The target was ribosomal RNA large subunit methyltransferase H from Sorangium cellulosum. Its site combined a largely hydrophobic helical surface, an exposed strand edge and charged loops.

Target sequence: MRLVVAAVGRVKDKPLRAAMDEYLGRIRRYVACDEIEIQDGPPAKVGPLLARASAGASVIAMEVGGKALGSEAFAAGVERWGSRGKGVVAFLIGGADGLPPDVSAAADDRWSLSPLTFPHRLARLVLIEQLYRAMTLLRGEPYAH

Starting minibinder, 66 residues: QEALLQRILDARRAGDTAAFKRLAAQVARENPPFDDDRVEPGEPNIRIRRPGQGDSEDDVEKIYIN

Co-folded model of the target and the binder:
């Protein structure tokens, strides 16, 4: 399976960049994982860019209103979607105003990282860390602190 | 800053919702780049980041759409 994390906006904060790269490096020991930054803009511009970034993948929209999954259910979901089609799973994170509604509606599933609103750039780190935990669970390995 | 980010992840992993919310808000207040959504003319529409390079623009594939 191959993972794609596609998110709207750039990460400009160096400590956040470094933390994300640490966990991306850990994920990449198990599976290929691409990080894609989409230029922010109106929904009419952002939507097609997100669709292009996730073309041919199983698409998971990350939204506050999505399914709240514990770590084991999250990992099982990653494995299940990663077994479909060409084995590519794309996780989409919107900008400050969330994902375009048509992108969310077209996604194969909608998952939540937290019922609480928090900075969307921080959501990237949270997702990437959760994906690392999912990989350790799927491979029966301890989480490295 | 890196220590604060790790504390956020630890709080979430422990299920400490109150600590997660408090620390996430603190990071946002103390790091203005989190809120910098400016789009500069000539920026690529899609950036694909390569593994392991952090700050290097040589590791970023840039796609421009007319």
């Amino acid at each position: 399976m191959r993972l794609v994390v596609a998110a709207v906006g750039r990460v400009k904060d160096k400590p956040l960049r470094a933390a994300m790269d640490e966990y991306l490096g850990r994920i990449r020991r198990y599976v290929a994982c691409d990080e894609i930054e989409i230029q922010d803009g109106p929904p009419a511009k952002v939507g097609p860019l997100l669709a292009r970034a996730s073309a041919g993948a199983s698409v998971i929209a990350m939204e506050v209103g999505g399914k709240a999954l514990g770590s084991e259910a999250f990992a099982a979901g990653v494995e299940r979607w990663g077994s479909r089609g060409k084995g590519v799973v794309a996780f989409l994170i919107g900008g400050a105003d969330g994902l375009p509604p048509d992108v969310s509606a077209a996604a194969d599933d909608r998952w939540s990282l937290s019922p609480l609103t928090f900075p969307h750039r921080l959501a990237r780190l949270v997702l990437i860390e959760q994906l690392y935990r999912a990989m350790t669970l799927l491979r029966g390995e301890p989480y490295a602190h | 800053q890196e220590a604060l980010l790790q504390r956020i992840l630890d709080a979430r992993r422990a299920g400490d919702t109150a600590a997660f919310k408090r620390l996430a808000a603190q990071v946002a207040r103390e790091n203005p780049p989190f809120d910098d959504d400016r789009v500069e003319p000539g920026e690529p529409n899609i950036r694909i980041r390569r593994p392991g390079q952090g700050d290097s623009e040589d590791d970023v594939e840039k796609i421009y759409i007319n």

Binder helices lay against target Leu122, Leu125 and Val126, while a binder strand paired with target Glu35 to Gln39. Nothing was measured in a laboratory: all structures and outcomes were computed. Below, replaced residues are the binder's, and the partners they touched are the target's.

The first design put glutamate in place of Asp36 and isoleucine in place of Asp37, loop residues salt-bridged to Lys12 and Arg121, respectively. The resulting binder was predicted to be far looser than the starting baseline. It could not be placed reliably, perhaps because this basic patch favored short acidic side chains.

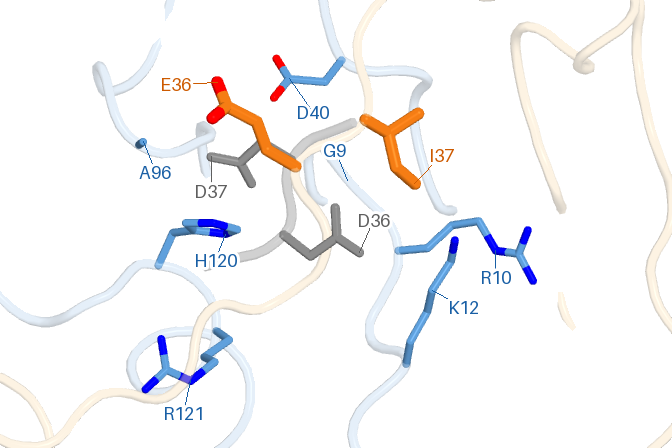
Glutamate in place of Asp36 and isoleucine in place of Asp37 near target Lys12 and Arg121, with old side chains gray, new ones orange and target residues blue. Each close-up shows one of several predicted models, with close polar atoms joined by dashes; some don't hold up in repeat predictions, and the text doesn't count them.

Next came tyrosine in place of helical Arg12, which touched Leu113, Val126 and Gln130, and leucine in place of strand residue Arg47, which salt-bridged Glu37 beside Arg10. In summary, this was a predicted improvement, and it became the baseline. Tyr12 kept the hydrogen bond to the Leu113 backbone and added packing, while Leu47 kept the strand pairing without the salt bridge. Either aromatic packing or less repulsion from target Arg10 may have helped.

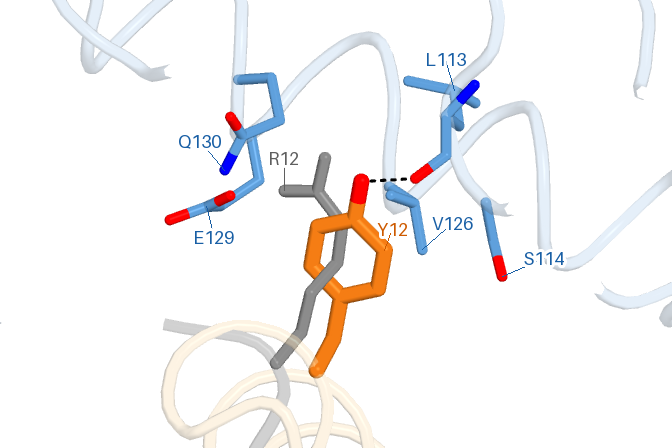
Tyrosine in place of Arg12, near target Leu113, Val126 and Gln130.

Alanine in place of helical Lys21, which rested on Leu116, accompanied methionine in place of strand residue Ile46, which touched Ile38, Leu49 and Arg52. Expected binding was on par with the baseline, which stayed. Ala21 nearly lost contact while Met46 also reached Ile36 and Ala53, so the effects may have been small or offsetting.

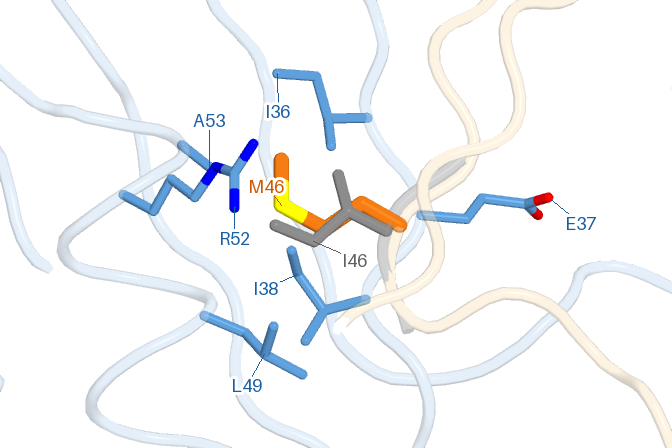
Methionine in place of Ile46, near target Ile36, Ile38 and Ala53.

In the loop after the strand, serine went in place of Pro51, which touched Arg28, and phenylalanine in place of Asp55, which had no lasting partner. This variant was modelled as a better binder and became the baseline. Ser51 hydrogen-bonded to the Cys33 backbone and to Asp34, while Phe55 covered Asp21, Leu24, Gly25 and Arg28. Both plausibly anchored the loop, with the target's glycine leaving room for a ring.

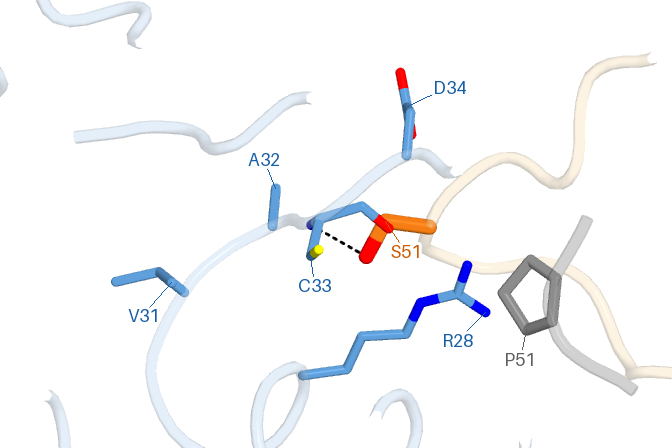
Serine in place of Pro51 near target Cys33 and Asp34, with the old binder laid onto the new pose.

Leucine in place of helical Arg13, which salt-bridged Glu129 and touched Tyr143, came with methionine in place of Glu40, a loop partner of Lys12. After these replacements, predicted binding was far looser, and neither was kept. No dependable arrangement emerged, possibly because both charge pairings were removed.

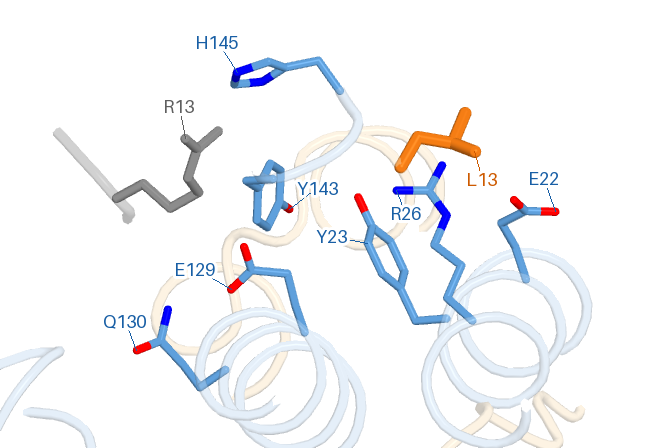
Leucine in place of Arg13 near target Glu129 and Tyr143, laid onto the earlier design's pose.

Another design had glutamate in place of Arg13, the partner of Glu129, and leucine in place of loop residue Arg50, which salt-bridged Asp34. In the model, the pair appeared to compromise binding severely and was dropped. The binder's placement was uncertain, but an acid facing target Glu129 could have turned attraction into repulsion.

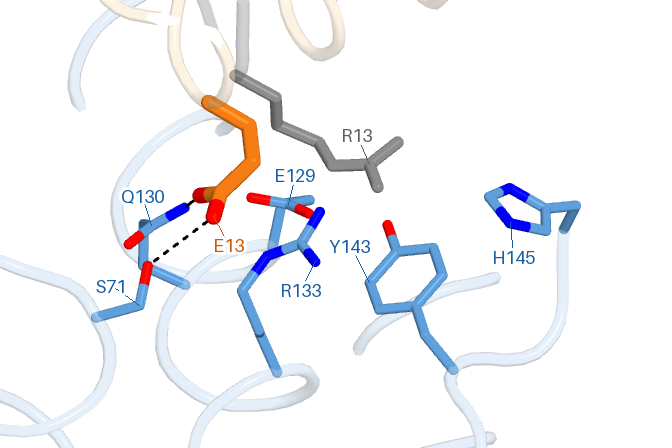
Glutamate in place of Arg13, near target Glu129 and Arg133.

Asparagine in place of Val39, which lay against Gln39 and Asp40, was evaluated with valine in place of Pro44, which grazed Gln39. The resulting binder was computed to be far looser, so the baseline stood. No trustworthy structure showed why, though losing proline may have slackened the loop before the strand.

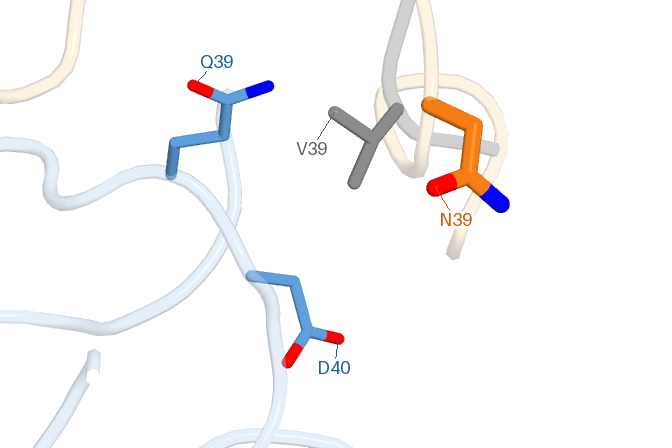
Asparagine in place of Val39, near target Gln39 and Asp40.

The helices then received asparagine in place of Gln6, which hydrogen-bonded to Tyr23, and leucine in place of Phe20, which touched Phe118 and Val126. The predicted verdict was a large setback, and both were discarded. Asn6 lost its partner, and Leu20 touched Leu116 and Phe118 but not Val126. Both side chains may have been too short.

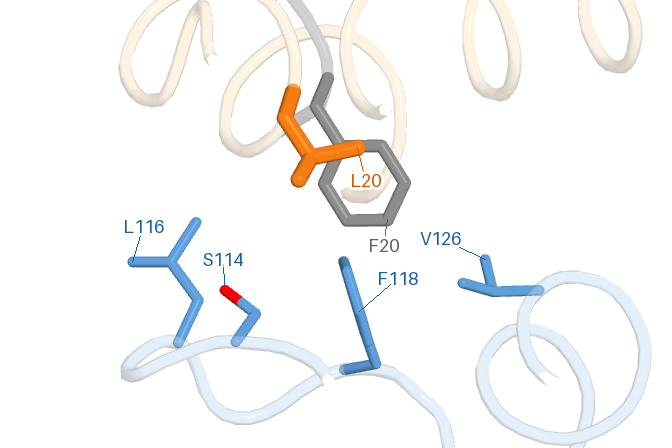
Leucine in place of Phe20, near target Leu116, Phe118 and Val126.

Leucine went in place of Pro33, a loop residue against Lys12, and arginine in place of Leu47, which touched Arg10 and Glu37. The variant was expected to bind more strongly and became the baseline. Leu33 still touched Lys12, and the restored Arg47 regained its salt bridge to Glu37. That bridge may have helped, but an earlier design improved while losing it, and neither design isolated position 47.

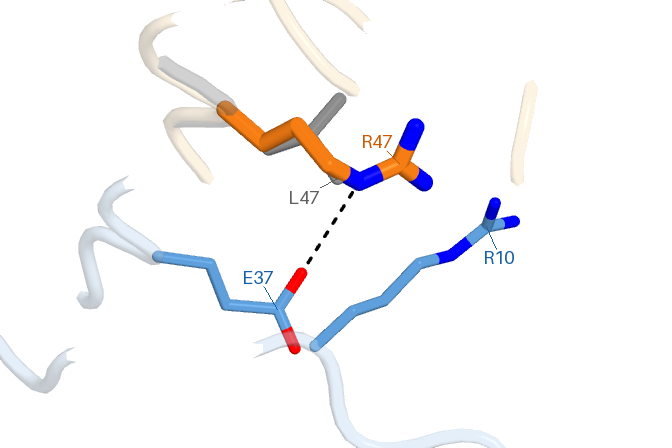
Arginine in place of Leu47, near target Arg10 and Glu37.

Isoleucine in place of helical Leu5, which touched Pro15, Leu16 and Leu125, accompanied arginine in place of loop residue Phe34, which touched Asp13, Leu16 and Leu122. This variant was modelled as a far worse binder and set aside. Ile5 missed Leu125 and Arg34 found no stable partner, suggesting that a hydrophobic cluster had come apart.

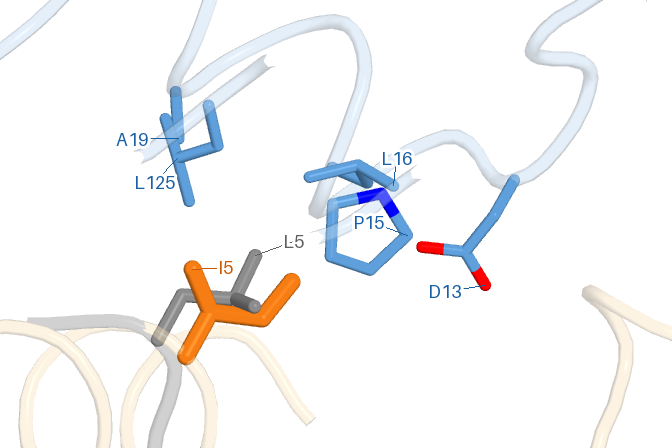
Isoleucine in place of Leu5, near target Pro15, Leu16 and Leu125.

On the strand, alanine went in place of Ile48, which touched Ile36, and leucine in place of Arg49, which paired with the Glu35 backbone and salt-bridged Glu37. Afterward, expected binding was much looser, and the baseline remained. The complex could not be modelled reliably; backbone pairing probably needed support from these side chains.

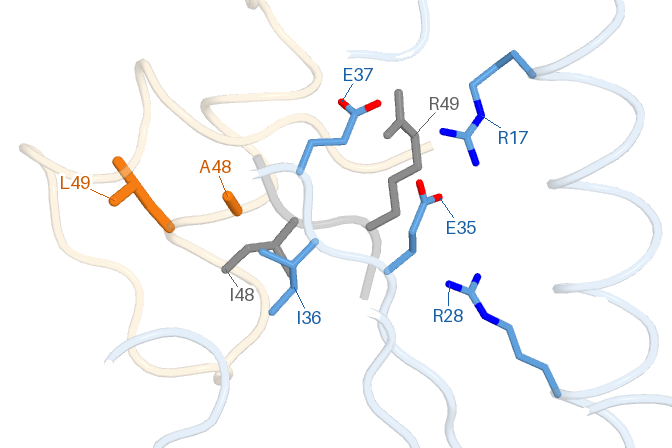
Alanine in place of Ile48 and leucine in place of Arg49 near target Ile36 and Glu37, laid onto the earlier design's pose.

Serine in place of Phe20, which touched Phe118, Leu122 and Val126, came with alanine in place of Phe55, which covered the helix around Gly25. Together they appeared to weaken predicted binding greatly and were dropped. Ser20 retained only Phe118, and Ala55 just brushed Asp21, so lost hydrophobic burial was the likely cause.

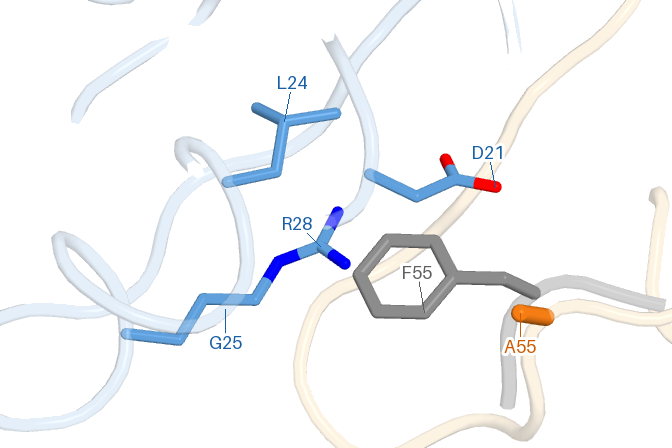
Alanine in place of Phe55, near target Asp21, Leu24, Gly25 and Arg28.

Glycine in place of Arg13, the partner of Glu129 and Tyr143, was evaluated with glutamine in place of Ile65, a tail residue against Arg52. The result was a far looser predicted binder, which was not kept. Neither new residue held onto the target, and glycine may also have destabilized its helix.

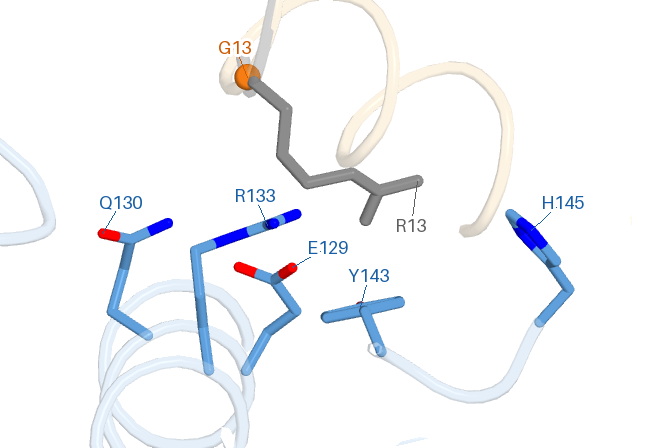
Glycine in place of Arg13, near target Glu129 and Tyr143.

Valine went in place of Tyr12, which touched Leu113, Val126 and Gln130, and leucine in place of Asp37, which engaged His120 and Arg121. The prediction amounted to a large setback, leaving the baseline unchanged. Val12 touched Phe118 and Val126, while Leu37 gained packing and backbone pairing with Arg10. These contacts apparently could not make up for the lost side-chain hydrogen bonds and salt bridge.

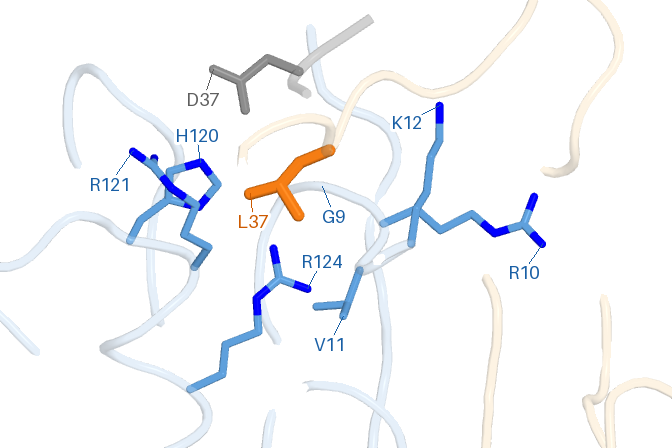
Leucine in place of Asp37, near target Arg10, His120 and Arg121.

Leucine in place of Phe20, which touched Phe118, Leu122 and Val126, returned alongside glycine in place of strand residue Asn45, which engaged Gln39 and Leu49. The variant was expected to bind far more weakly and was discarded. Leu20 touched only Leu116 and Phe118, and Gly45 kept only backbone pairing. Poorer packing or a floppier strand could have been responsible.

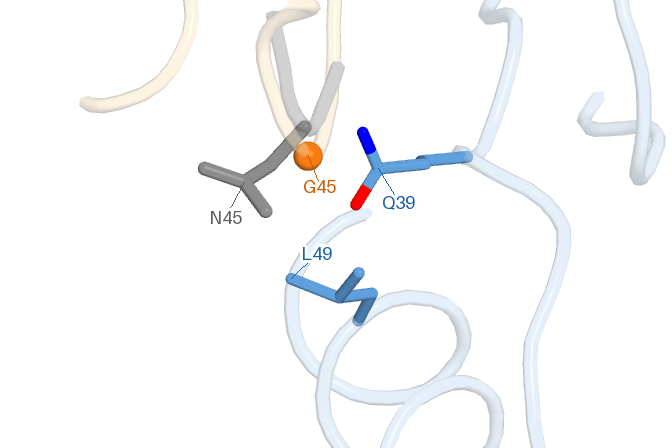
Glycine in place of Asn45, near target Gln39 and Leu49.

Glutamate in place of Arg13, the partner of Glu129, now accompanied alanine in place of Asp36, the partner of Lys12. This variant was computed to be a worse binder and was not kept. Ala36 lost its salt bridge, while Glu13 sat near the like-charged Glu129 but paired with Arg133. That may have softened the loss, although the same glutamate had fared far worse alongside leucine at position 50.

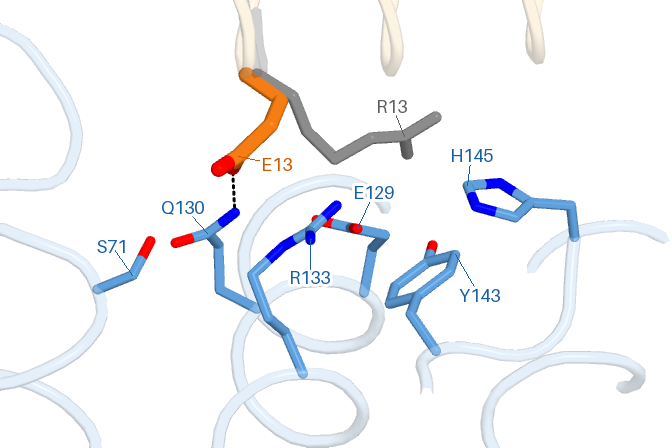
Glutamate in place of Arg13, near target Glu129, Gln130 and Arg133.

Tyrosine went in place of Gln6, which hydrogen-bonded to Tyr23, and lysine in place of Leu33, which touched Lys12. After these replacements, modelled binding was about as before, and the baseline stayed. Tyr6 lay against Ala19 and Tyr23, perhaps trading a hydrogen bond for packing, and Lys33 still touched Lys12.

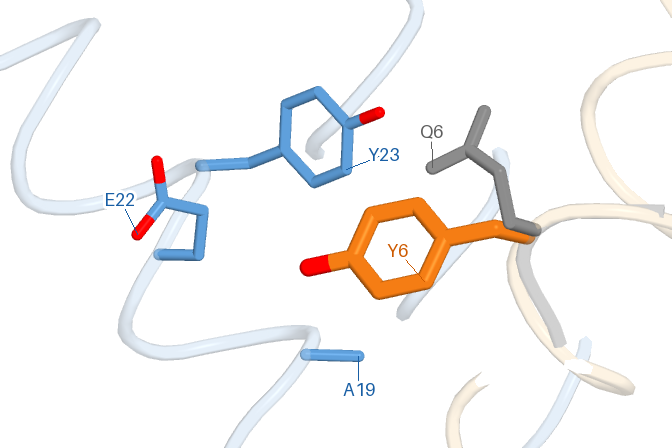
Tyrosine in place of Gln6, near target Ala19 and Tyr23.

Tryptophan in place of Phe34, which touched Asp13, Leu16 and Leu122, came with asparagine in place of Arg50, which salt-bridged Asp34. By the prediction, the pair appeared to compromise binding and was dropped. Trp34 kept those contacts and added hydrogen bonds, but Asn50 lost Asp34, and binder Leu5 lost target Leu16. Crowding by the larger ring or the missing salt bridge may have been the cause.

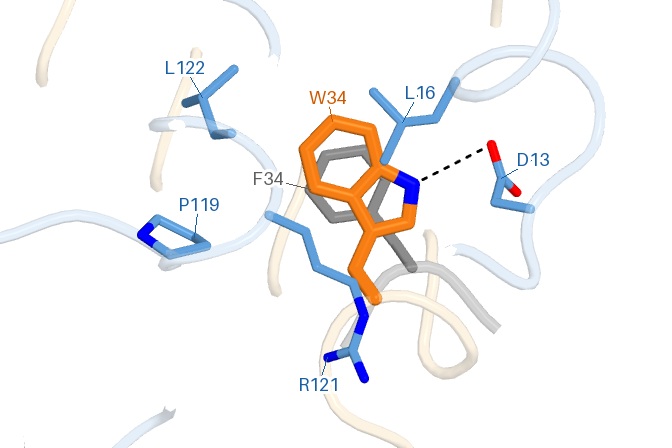
Tryptophan in place of Phe34, near target Asp13, Leu16 and Leu122.

The best design overall carried tyrosine in place of Arg12, leucine in place of Pro33, serine in place of Pro51 and phenylalanine in place of Asp55, with Arg47 restored. It was predicted to bind far better than the start, with a confidently modelled interface.

Final sequence: QEALLQRILDAYRAGDTAAFKRLAAQVARENPLFDDDRVEPGEPNIRIRRSGQGFSEDDVEKIYIN

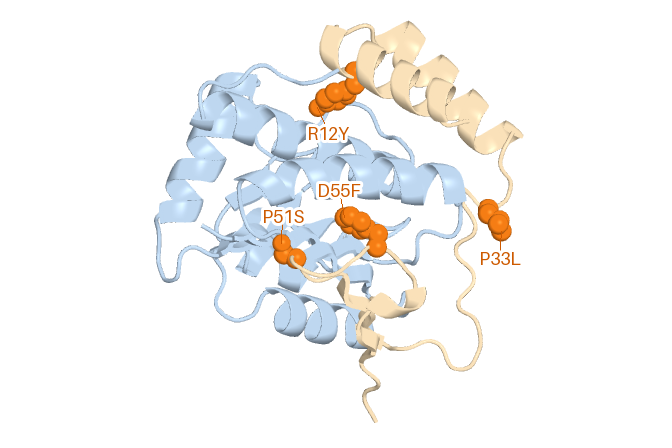
The whole final complex, with the target pale blue, the binder pale orange and side chains that differ from the start as orange spheres.

Because replacements came in pairs, the preferences at single positions remained inferences. On the binder, the predictions favored leucine at 5 and aromatic rings at 12, 20, 34 and 55 against the target's hydrophobic patches. They also favored matched charges: arginines at 13, 49 and 50, and possibly 47, facing target acids, and aspartates at 36 and 37 facing target Lys12 and Arg121. Along the target's strand edge, they favored backbone pairing supported by binder Asn45, Ile48 and a small hydrogen-bonding residue at 51. Binder positions 6, 21, 33 and 46 tolerated some change. The predictions argued against shrinking the aromatic anchors, putting a charge at 34, giving up Arg13 or Asp37, introducing glycine into a helix or strand, or replacing Val39 and Pro44 together.